Designing an antibody Fv against a YlxR family protein

A proline stood out in this site, a small nonpolar ring at the start of a helix, flanked by an aspartate and a glutamine. It belonged to the target, a YlxR family protein from Ornithinimicrobium. All structures and binding judgments here came from computation, and none from experiment.

Target sequence: MLLRVVARRDEATGRWILRPDERRRGAGRGAYVHPDPQCLQTAIARRAFGRALRLPAGSQTDASAVQERLEQQQE

Starting Fv: VH: EVQLVQSGAEVKKPGESLKISCKASGYTSKLYYIGWVRQMPGKGLEWMGIIDTYNLDTRYSPSFQGQVTISADKSISTAYLQWSSLKASDTAMYYCARGMLTQKAFDYWGQGTLVTVSS VL: DIQMTQSPSSLSASVGDRVTITCQASQDVYTFLNWYQQKPGKAPKLLIYDANVLHTGVPSRFSGSGSGTDFTLTISSLQPEDIATYYCQQSNYDKPSTFGQGTKVEIK

Co-folded model of the target and the binder:
Amino acid sequence: MLLRVVARRDEATGRWILRPDERRRGAGRGAYVHPDPQCLQTAIARRAFGRALRLPAGSQTDASAVQERLEQQQE
Amino acid sequence: EVQLVQSGAEVKKPGESLKISCKASGYTSKLYYIGWVRQMPGKGLEWMGIIDTYNLDTRYSPSFQGQVTISADKSISTAYLQWSSLKASDTAMYYCARGMLTQKAFDYWGQGTLVTVSS
Amino acid sequence: DIQMTQSPSSLSASVGDRVTITCQASQDVYTFLNWYQQKPGKAPKLLIYDANVLHTGVPSRFSGSGSGTDFTLTISSLQPEDIATYYCQQSNYDKPSTFGQGTKVEIK
Repeated sequence: MLLRVVARRDEATGRWILRPDERRRGAGRGAYVHPDPQCLQTAIARRAFGRALRLPAGSQTDASAVQERLEQQQE
Repeated sequence: EVQLVQSGAEVKKPGESLKISCKASGYTSKLYYIGWVRQMPGKGLEWMGIIDTYNLDTRYSPSFQGQVTISADKSISTAYLQWSSLKASDTAMYYCARGMLTQKAFDYWGQGTLVTVSS
Repeated sequence: DIQMTQSPSSLSASVGDRVTITCQASQDVYTFLNWYQQKPGKAPKLLIYDANVLHTGVPSRFSGSGSGTDFTLTISSLQPEDIATYYCQQSNYDKPSTFGQGTKVEIK
């Protein structure tokens, strides 16, 4: 139902790479989003991932892997 | 490779209707939006609005709300911009462009459609 | 509406010069700011998105900085092929997007 999302910092760029965690076993804090384009867009627009994952203030995130996961859904 | 191919140049008279198209090809993602951008002769870029190709939701610039209609046909990967009654002030270059859900930047652009409205 | 104001409106510089273009938003747009290049007679091209991320294939002499309301595009060493008009665009997800008025860059 909800997709768990975890973050890792890309040391080269300083950005936080968001990845889907299908097995719900990834280390660290998770953020949860309905696997739905509208919910993903809203979360990005409201900068909700940074807050839910307790990332440093002003952090940039890259949600492209989460979008890719949503695109793999049949139907 | 992603391509956006727009319909050809149009020469119209005031009061006529018009529908121009933007066909996307080579794109494997289902989650993108198409935006329309106006550029009047010698002027800058104006964001007109977007359509989310997943659910066909639209958003318009206040300047264009009620002035144009943005639509899409998912079955042929084509977005449209249309006027019910053209004005001479609609003379401009019109671009379509693609954005991805997660970064809202126009990373691919059509070649433009020149619309000329004159008596 | 979020207004985007670019400075300068135009500039003329020599090959090899550092060029700086600024963009100011009327409201906080966080890092939701993109930069485009448009050469005469051509469609715009994306240079930088999310304030400072270089788009694929864009030369490394281009860079972006800033957050909130004040943003900068820098060309570290101007080349002849950089003659163009440059536009910023705020892309706040909750509001209609807007472009700046453009900055025309010419070679002396």

Numbering is sequential along each chain, with no antibody scheme applied. Binder residues are marked heavy or light, and unmarked residues are the target's.

In the starting model, the heavy chain lay against helical residues around P37 and Q67, while the light chain reached A45, loop residue R47, and strand residues R15 and Q60. Each variant was made from, and compared with, the best design so far, called the current lead.

1. The variant with heavy N55Y/T102V was predicted to bind far more loosely than the starting design. Heavy N55 in CDR-H2 had only grazed Q38, while heavy T102 in CDR-H3 had rested against I44, A63 and Q67 and hydrogen-bonded to Q67. Valine has threonine's shape without its hydroxyl, but the variant could not be placed reliably, so the cause remained unknown.

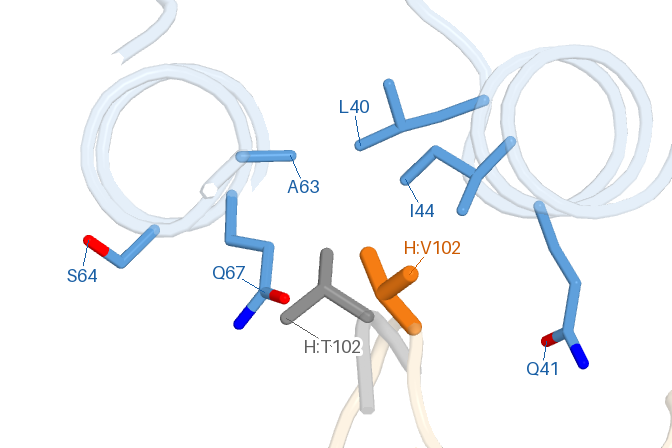
Heavy T102V near target I44, A63 and Q67, with the old side chain gray, the new one orange and target residues blue. In every panel, a dashed line is a polar contact in that particular model; the text counts only contacts that most of the models share.

2. Edited by heavy T102V and light V53I, the Fv was expected to bind much less strongly. Light V53 in CDR-L2 had leaned on R15, and isoleucine added a carbon there. Again no dependable complex emerged. Both variants so far shared heavy T102V, but neither tested it alone.

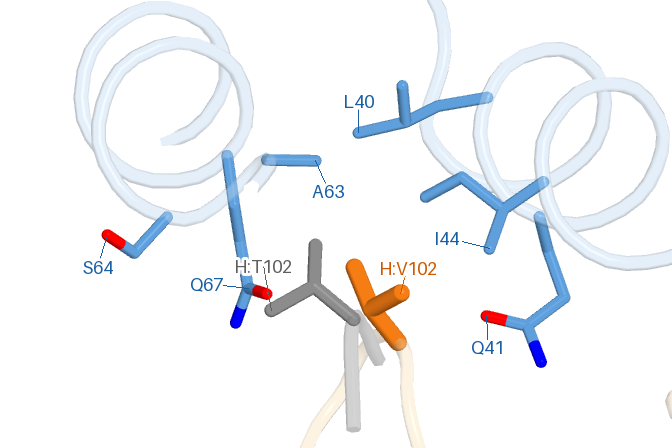
Heavy T102V among target L40, I44, A63 and Q67.

3. As a result of heavy Y54V and light D50S/N52D, predicted affinity fell sharply. Heavy Y54 in CDR-H2 had covered P37. In CDR-L2, light D50 had formed a salt bridge with R15, and it and light N52 had hydrogen-bonded to Q60. Losing the ring or moving the negative charge may have mattered, but there was no trustworthy pose to inspect.

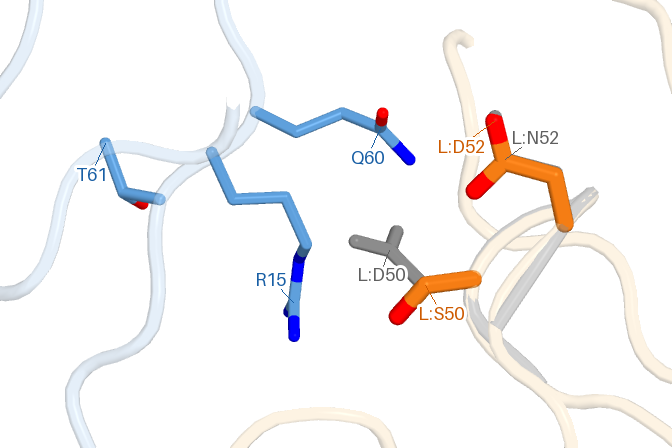
Light D50S/N52D overlaid on the earlier design's pose, beside target R15 and Q60.

4. Relative to the current lead, light F32L/Y93D made a far poorer predicted binder. Light F32 in CDR-L1 had brushed I44, A45 and R47, and light Y93 in CDR-L3 had lain across Q41, I44 and A45. The new pose was uncertain, though a short, charged aspartate would plausibly suit that partly nonpolar helix face badly.

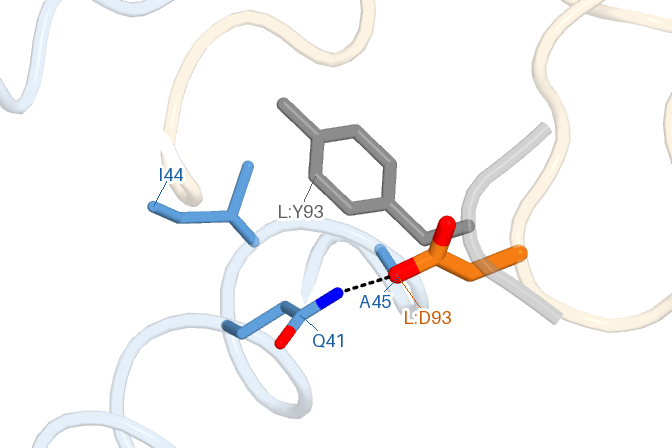
Light Y93D beside target Q41, I44 and A45.

5. With heavy T102I and light Y30G, the modelled Fv bound much less readily. Light Y30 in CDR-L1 had rested against R47, and glycine left no side chain to do so. Isoleucine also added bulk near I44 and A63. With no reliable placement, the two effects could not be separated.

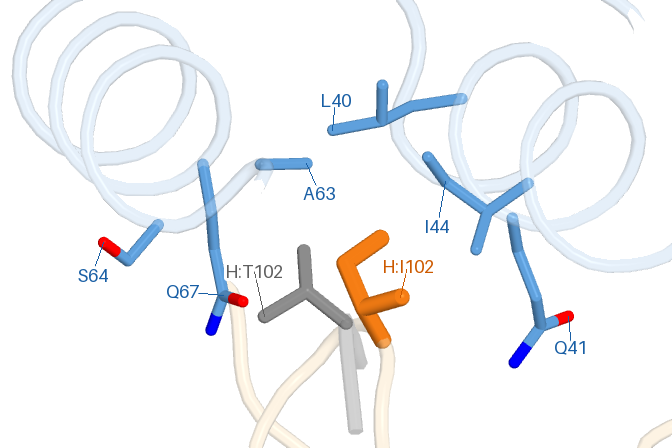
Heavy T102I near target I44, A63 and Q67.

6. The variant carrying heavy Y54W/K104L and light N52P was predicted to be far looser. It enlarged the ring over P37, removed a CDR-H3 lysine that had skimmed Q41, and put proline where light N52 had hydrogen-bonded to Q60. No convincing complex was found, and the starting design remained the lead.

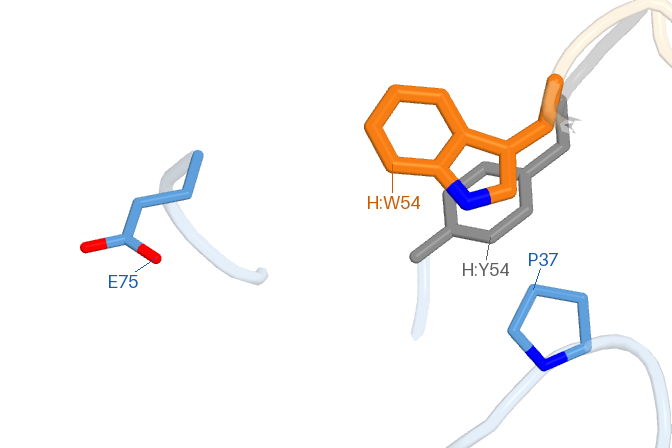
Heavy Y54W overlaid on the earlier design's pose, near target P37 and E75.

7. Given heavy L101I/K104L, the Fv was expected to bind more strongly, and it became the current lead. Heavy I101 in CDR-H3 kept leucine's contacts with P37 and Q41 and lay against Q67, in place of a backbone hydrogen bond to it. Heavy L104 only grazed I44. Elsewhere, light F32 settled on A45 and light Y93 gained a hydrogen bond to Q41 while leaving I44, and heavy L31 lost a backbone bond to E71. A less polar CDR-H3 may have suited these helices, but neither replacement was isolated.

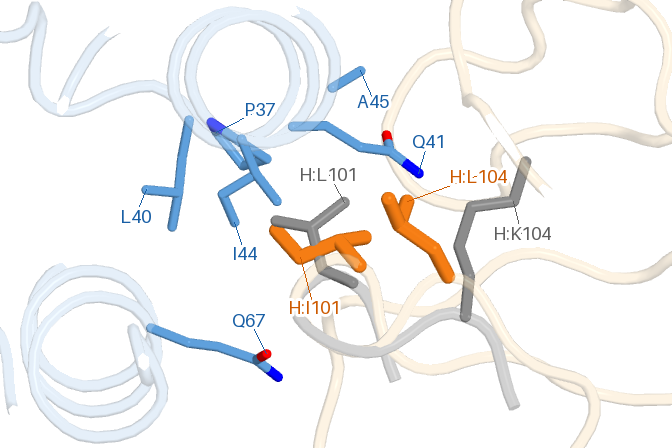
Heavy L101I/K104L near target P37, Q41, I44 and Q67.

8. Following heavy D52F/T102V, predicted affinity increased, and both replacements were carried forward. Heavy D52 in CDR-H2 had scarcely reached Q41, whereas phenylalanine pressed against it. Heavy V102 stayed against L40, A63 and Q67, eased away from I44, and hydrogen-bonded to Q67 through the backbone. Hydrogen bonds from heavy N55 to Q38 and light Y93 to Q41 disappeared. The threonine hydroxyl was evidently dispensable in this background, so the first two variants had not ruled out valine.

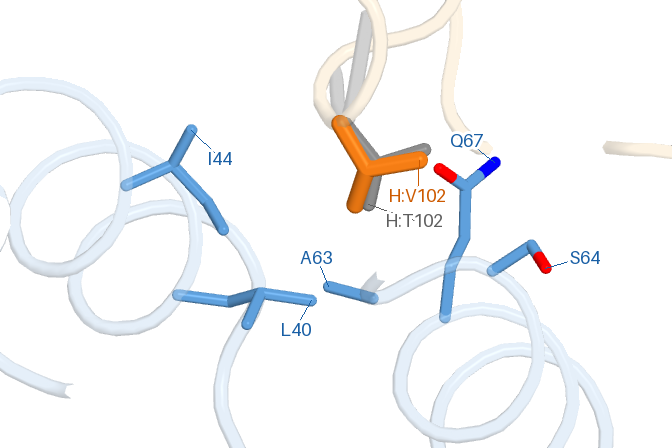
Heavy T102V against target L40, I44, A63 and Q67.

9. Compared with the current lead, heavy Y54R with light D50S gave a much poorer predicted binder. Heavy R54 still touched P37, but without an aromatic ring. Light S50 kept the backbone hydrogen bond to Q60 and lost both the side-chain bond to it and the R15 salt bridge. Those losses offered a likely explanation, although the arginine may have contributed.

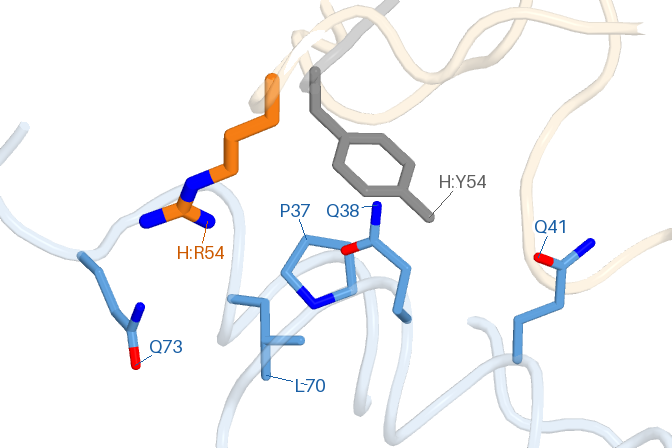
Heavy Y54R near target P37, Q38 and L70.

10. With heavy L31F/N55Y, the Fv was predicted to bind about as before, and the lead was unchanged. Heavy F31 in CDR-H1 covered P37, Q67, L70 and E71 as leucine had, but lost contact with Q74 and a backbone hydrogen bond to Q67. Heavy Y55 reached farther than asparagine, lying against D36 and Q38 and hydrogen-bonding to D36. The gains and losses may have cancelled.

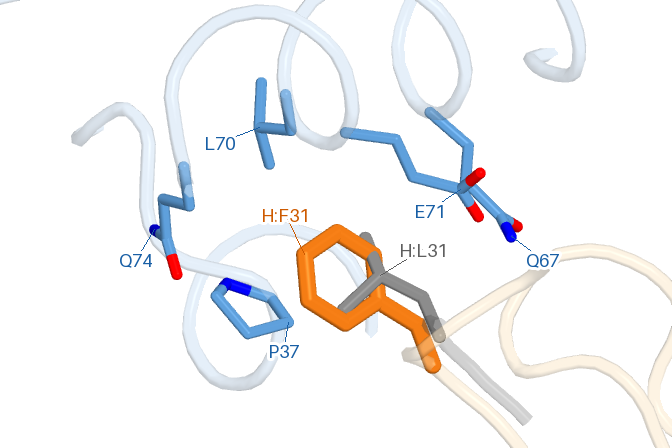
Heavy L31F beside target P37, Q67, L70 and E71.

11. The variant with heavy M100I and light D50A was predicted to be looser than the current lead. Heavy position 100 in CDR-H3 made only glancing contact either way. Light A50, like serine before it, lost the R15 salt bridge and kept just the backbone bond to Q60. Although light Y30 gained a hydrogen bond to R47, the repeated decline suggested that the carboxylate mattered.

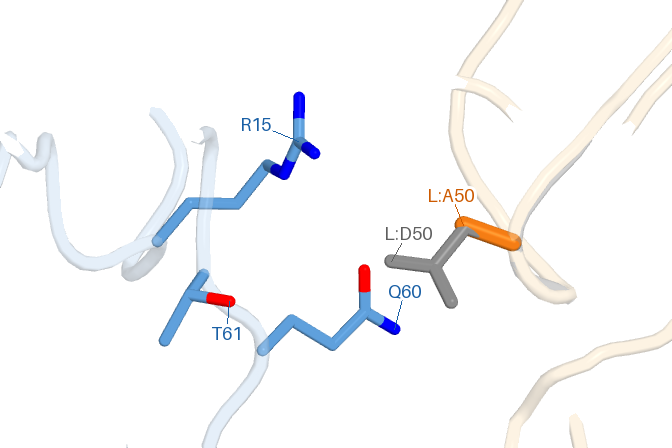
Light D50A beside target R15 and Q60.

12. Edited by light Y30R/F32Y, the Fv was expected to bind less strongly. Light Y32 kept phenylalanine's contact with R47 and added hydrogen bonds to it and to the backbone of I44. Light R30, however, brought a positive charge close to R47. Repulsion, or simply the loss of the tyrosine, may have outweighed the new bonds.

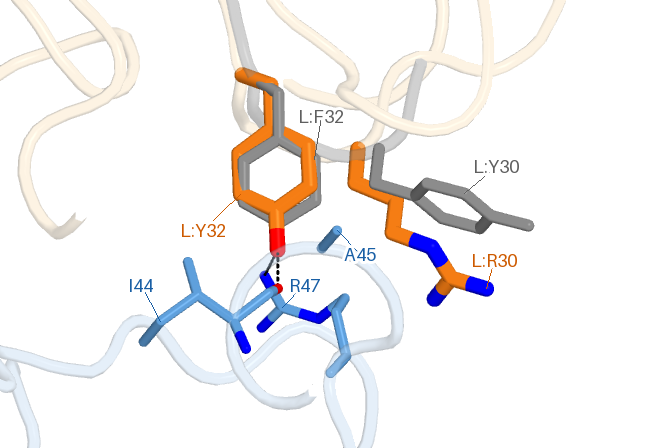
Light Y30R/F32Y near target I44, A45 and R47.

13. As a result of heavy F52Y/Y54T and light Y30F, computed affinity decreased. Heavy Y52 added contact with Q38 and a hydrogen bond to Q41, heavy T54 still touched P37, and light F30 still met R47. These contacts did not explain the decline, though threonine offers a proline less surface than tyrosine does.

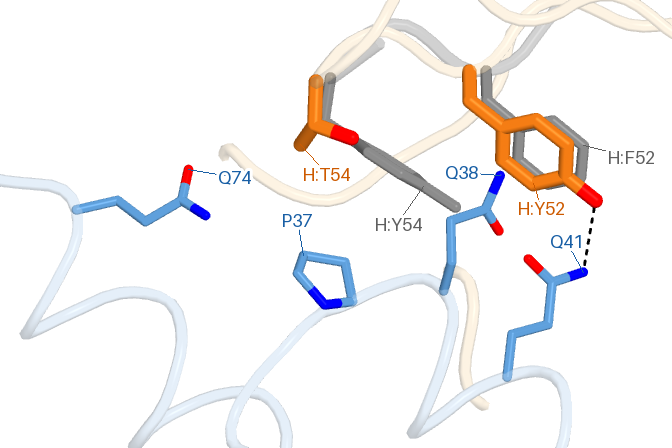
Heavy F52Y/Y54T near target P37, Q38 and Q41.

14. Against the current lead, heavy L104R with light Y30L made a poorer predicted binder. Heavy R104 reached A45, but light L30 only brushed A45 and R47. Light T31 left Q60 to hydrogen-bond with R47, and light D50 gained a salt bridge to R47. The new polar contacts brought no net benefit, perhaps because leucine covered R47 less well than tyrosine.

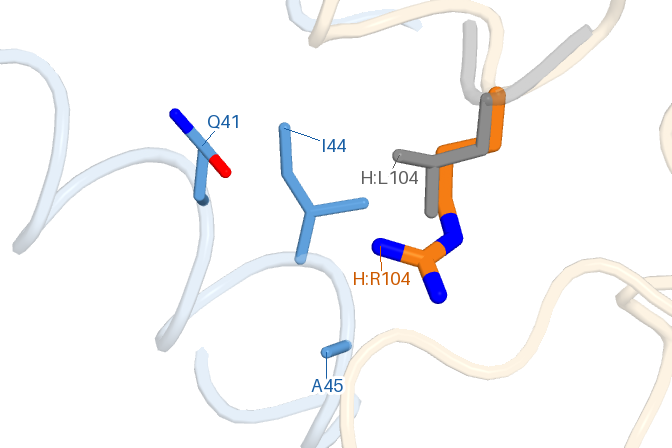
Heavy L104R near target Q41, I44 and A45.

15. With heavy L31F/N55Y and light D94L, the modelled Fv bound more readily and became the current lead. Light D94 in CDR-L3 had formed a salt bridge with R46, whereas leucine nestled against T42, A45 and R46. Heavy F31 covered P37, L70 and E71, and heavy Y55 again hydrogen-bonded to D36. Heavy F52 shifted from Q41 to P37 and Q38, and heavy D57 gained a hydrogen bond to Q38. The heavy pair alone had been neutral in variant 10, so the gain pointed to light D94L, at least in their company. Covering this helix surface was apparently worth more than the salt bridge.

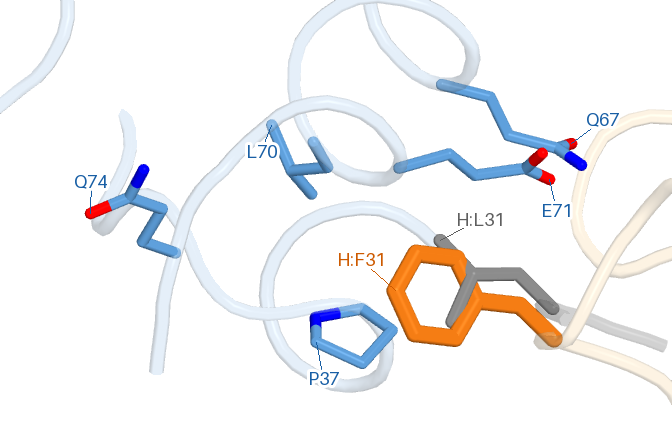
Heavy L31F beside target P37, L70 and E71.

16. The variant with light Y30T/L94D was predicted to be far looser than the current lead. Light D94 restored the R46 salt bridge but gave up leucine's contacts, and light T30 hardly reached R47. Heavy F52 slid back to Q41, and light N92 left A45. This agreed with a preference for leucine, although the lost tyrosine could have shared responsibility.

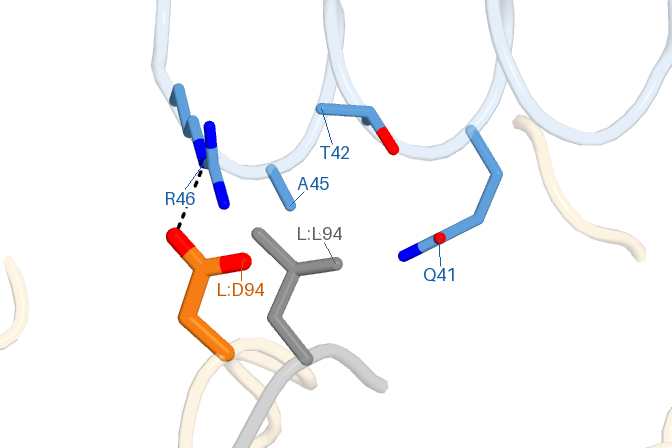
Light L94D near target T42, A45 and R46.

17. Given heavy F31H and light L94G, the Fv was expected to bind much less strongly. Histidine put a more polar ring where phenylalanine had met P37 and L70, and glycine removed the side chain covering T42, A45 and R46. Weakening both nonpolar contacts was a plausible cause, but the pose was too uncertain to confirm it.

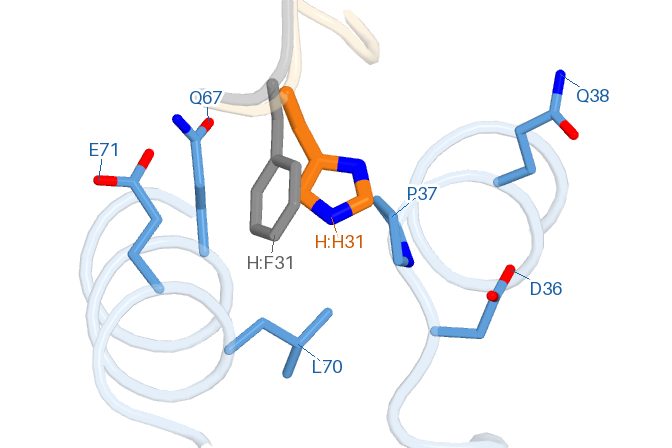
Heavy F31H overlaid on the earlier design's pose, near target P37, L70 and E71.

18. Following heavy F52Q/I101L and light Y30F, predicted affinity decreased. Heavy Q52 merely grazed Q38, where phenylalanine had covered both it and P37. Heavy L101 kept isoleucine's partners and added a backbone hydrogen bond to Q41, and light F30 stayed on R47. The lost ring was the most visible cost, although light Y30F had also appeared in the weaker variant 13.

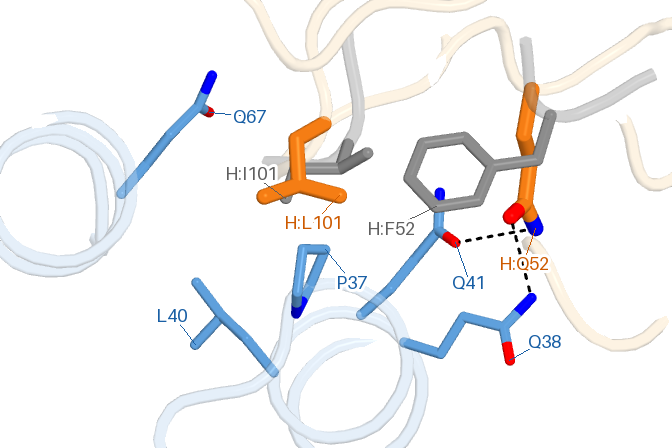
Heavy F52Q/I101L near target P37, Q38, Q41 and Q67.

The best design overall was variant 15, carrying heavy L31F/D52F/N55Y/L101I/T102V/K104L and light D94L. It was predicted to bind far better than the starting Fv, with a confidently modelled interface.

Final Fv: VH: EVQLVQSGAEVKKPGESLKISCKASGYTSKFYYIGWVRQMPGKGLEWMGIIFTYYLDTRYSPSFQGQVTISADKSISTAYLQWSSLKASDTAMYYCARGMIVQLAFDYWGQGTLVTVSS VL: DIQMTQSPSSLSASVGDRVTITCQASQDVYTFLNWYQQKPGKAPKLLIYDANVLHTGVPSRFSGSGSGTDFTLTISSLQPEDIATYYCQQSNYLKPSTFGQGTKVEIK

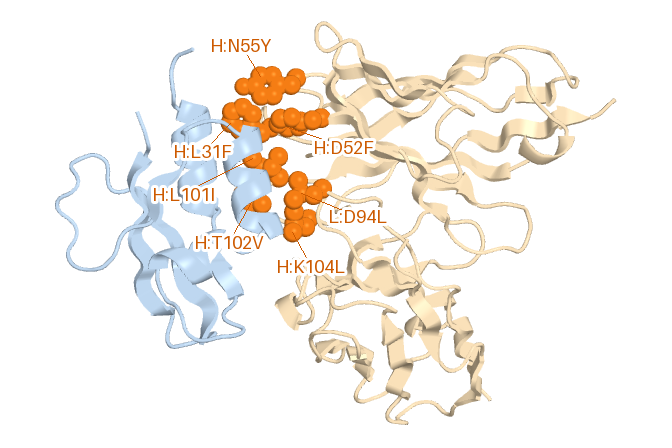
The whole final complex, with the target pale blue, the binder pale orange and side chains that differ from the start as orange spheres.

For this target, the predictions favored nonpolar cover over the helices. P37 was surrounded by aromatic rings at heavy 52 and 54, leucine or phenylalanine at heavy 31, and isoleucine at heavy 101. A small branched residue at heavy 102 fitted against I44, A63 and Q67. The best-supported single gain was leucine at light 94, over T42, A45 and R46.

At the strands and the R47 loop, the predictions favored the original residues: aspartate at light 50 for R15 and Q60, asparagine at light 52 for Q60, and tyrosine at light 30 against R47. Every variant replacing any of these, or heavy Y54, fared worse, though always alongside other replacements. The models argued against placing a positive charge beside R47, shrinking the side chains over P37, or giving up broad nonpolar contact for an extra hydrogen bond or salt bridge.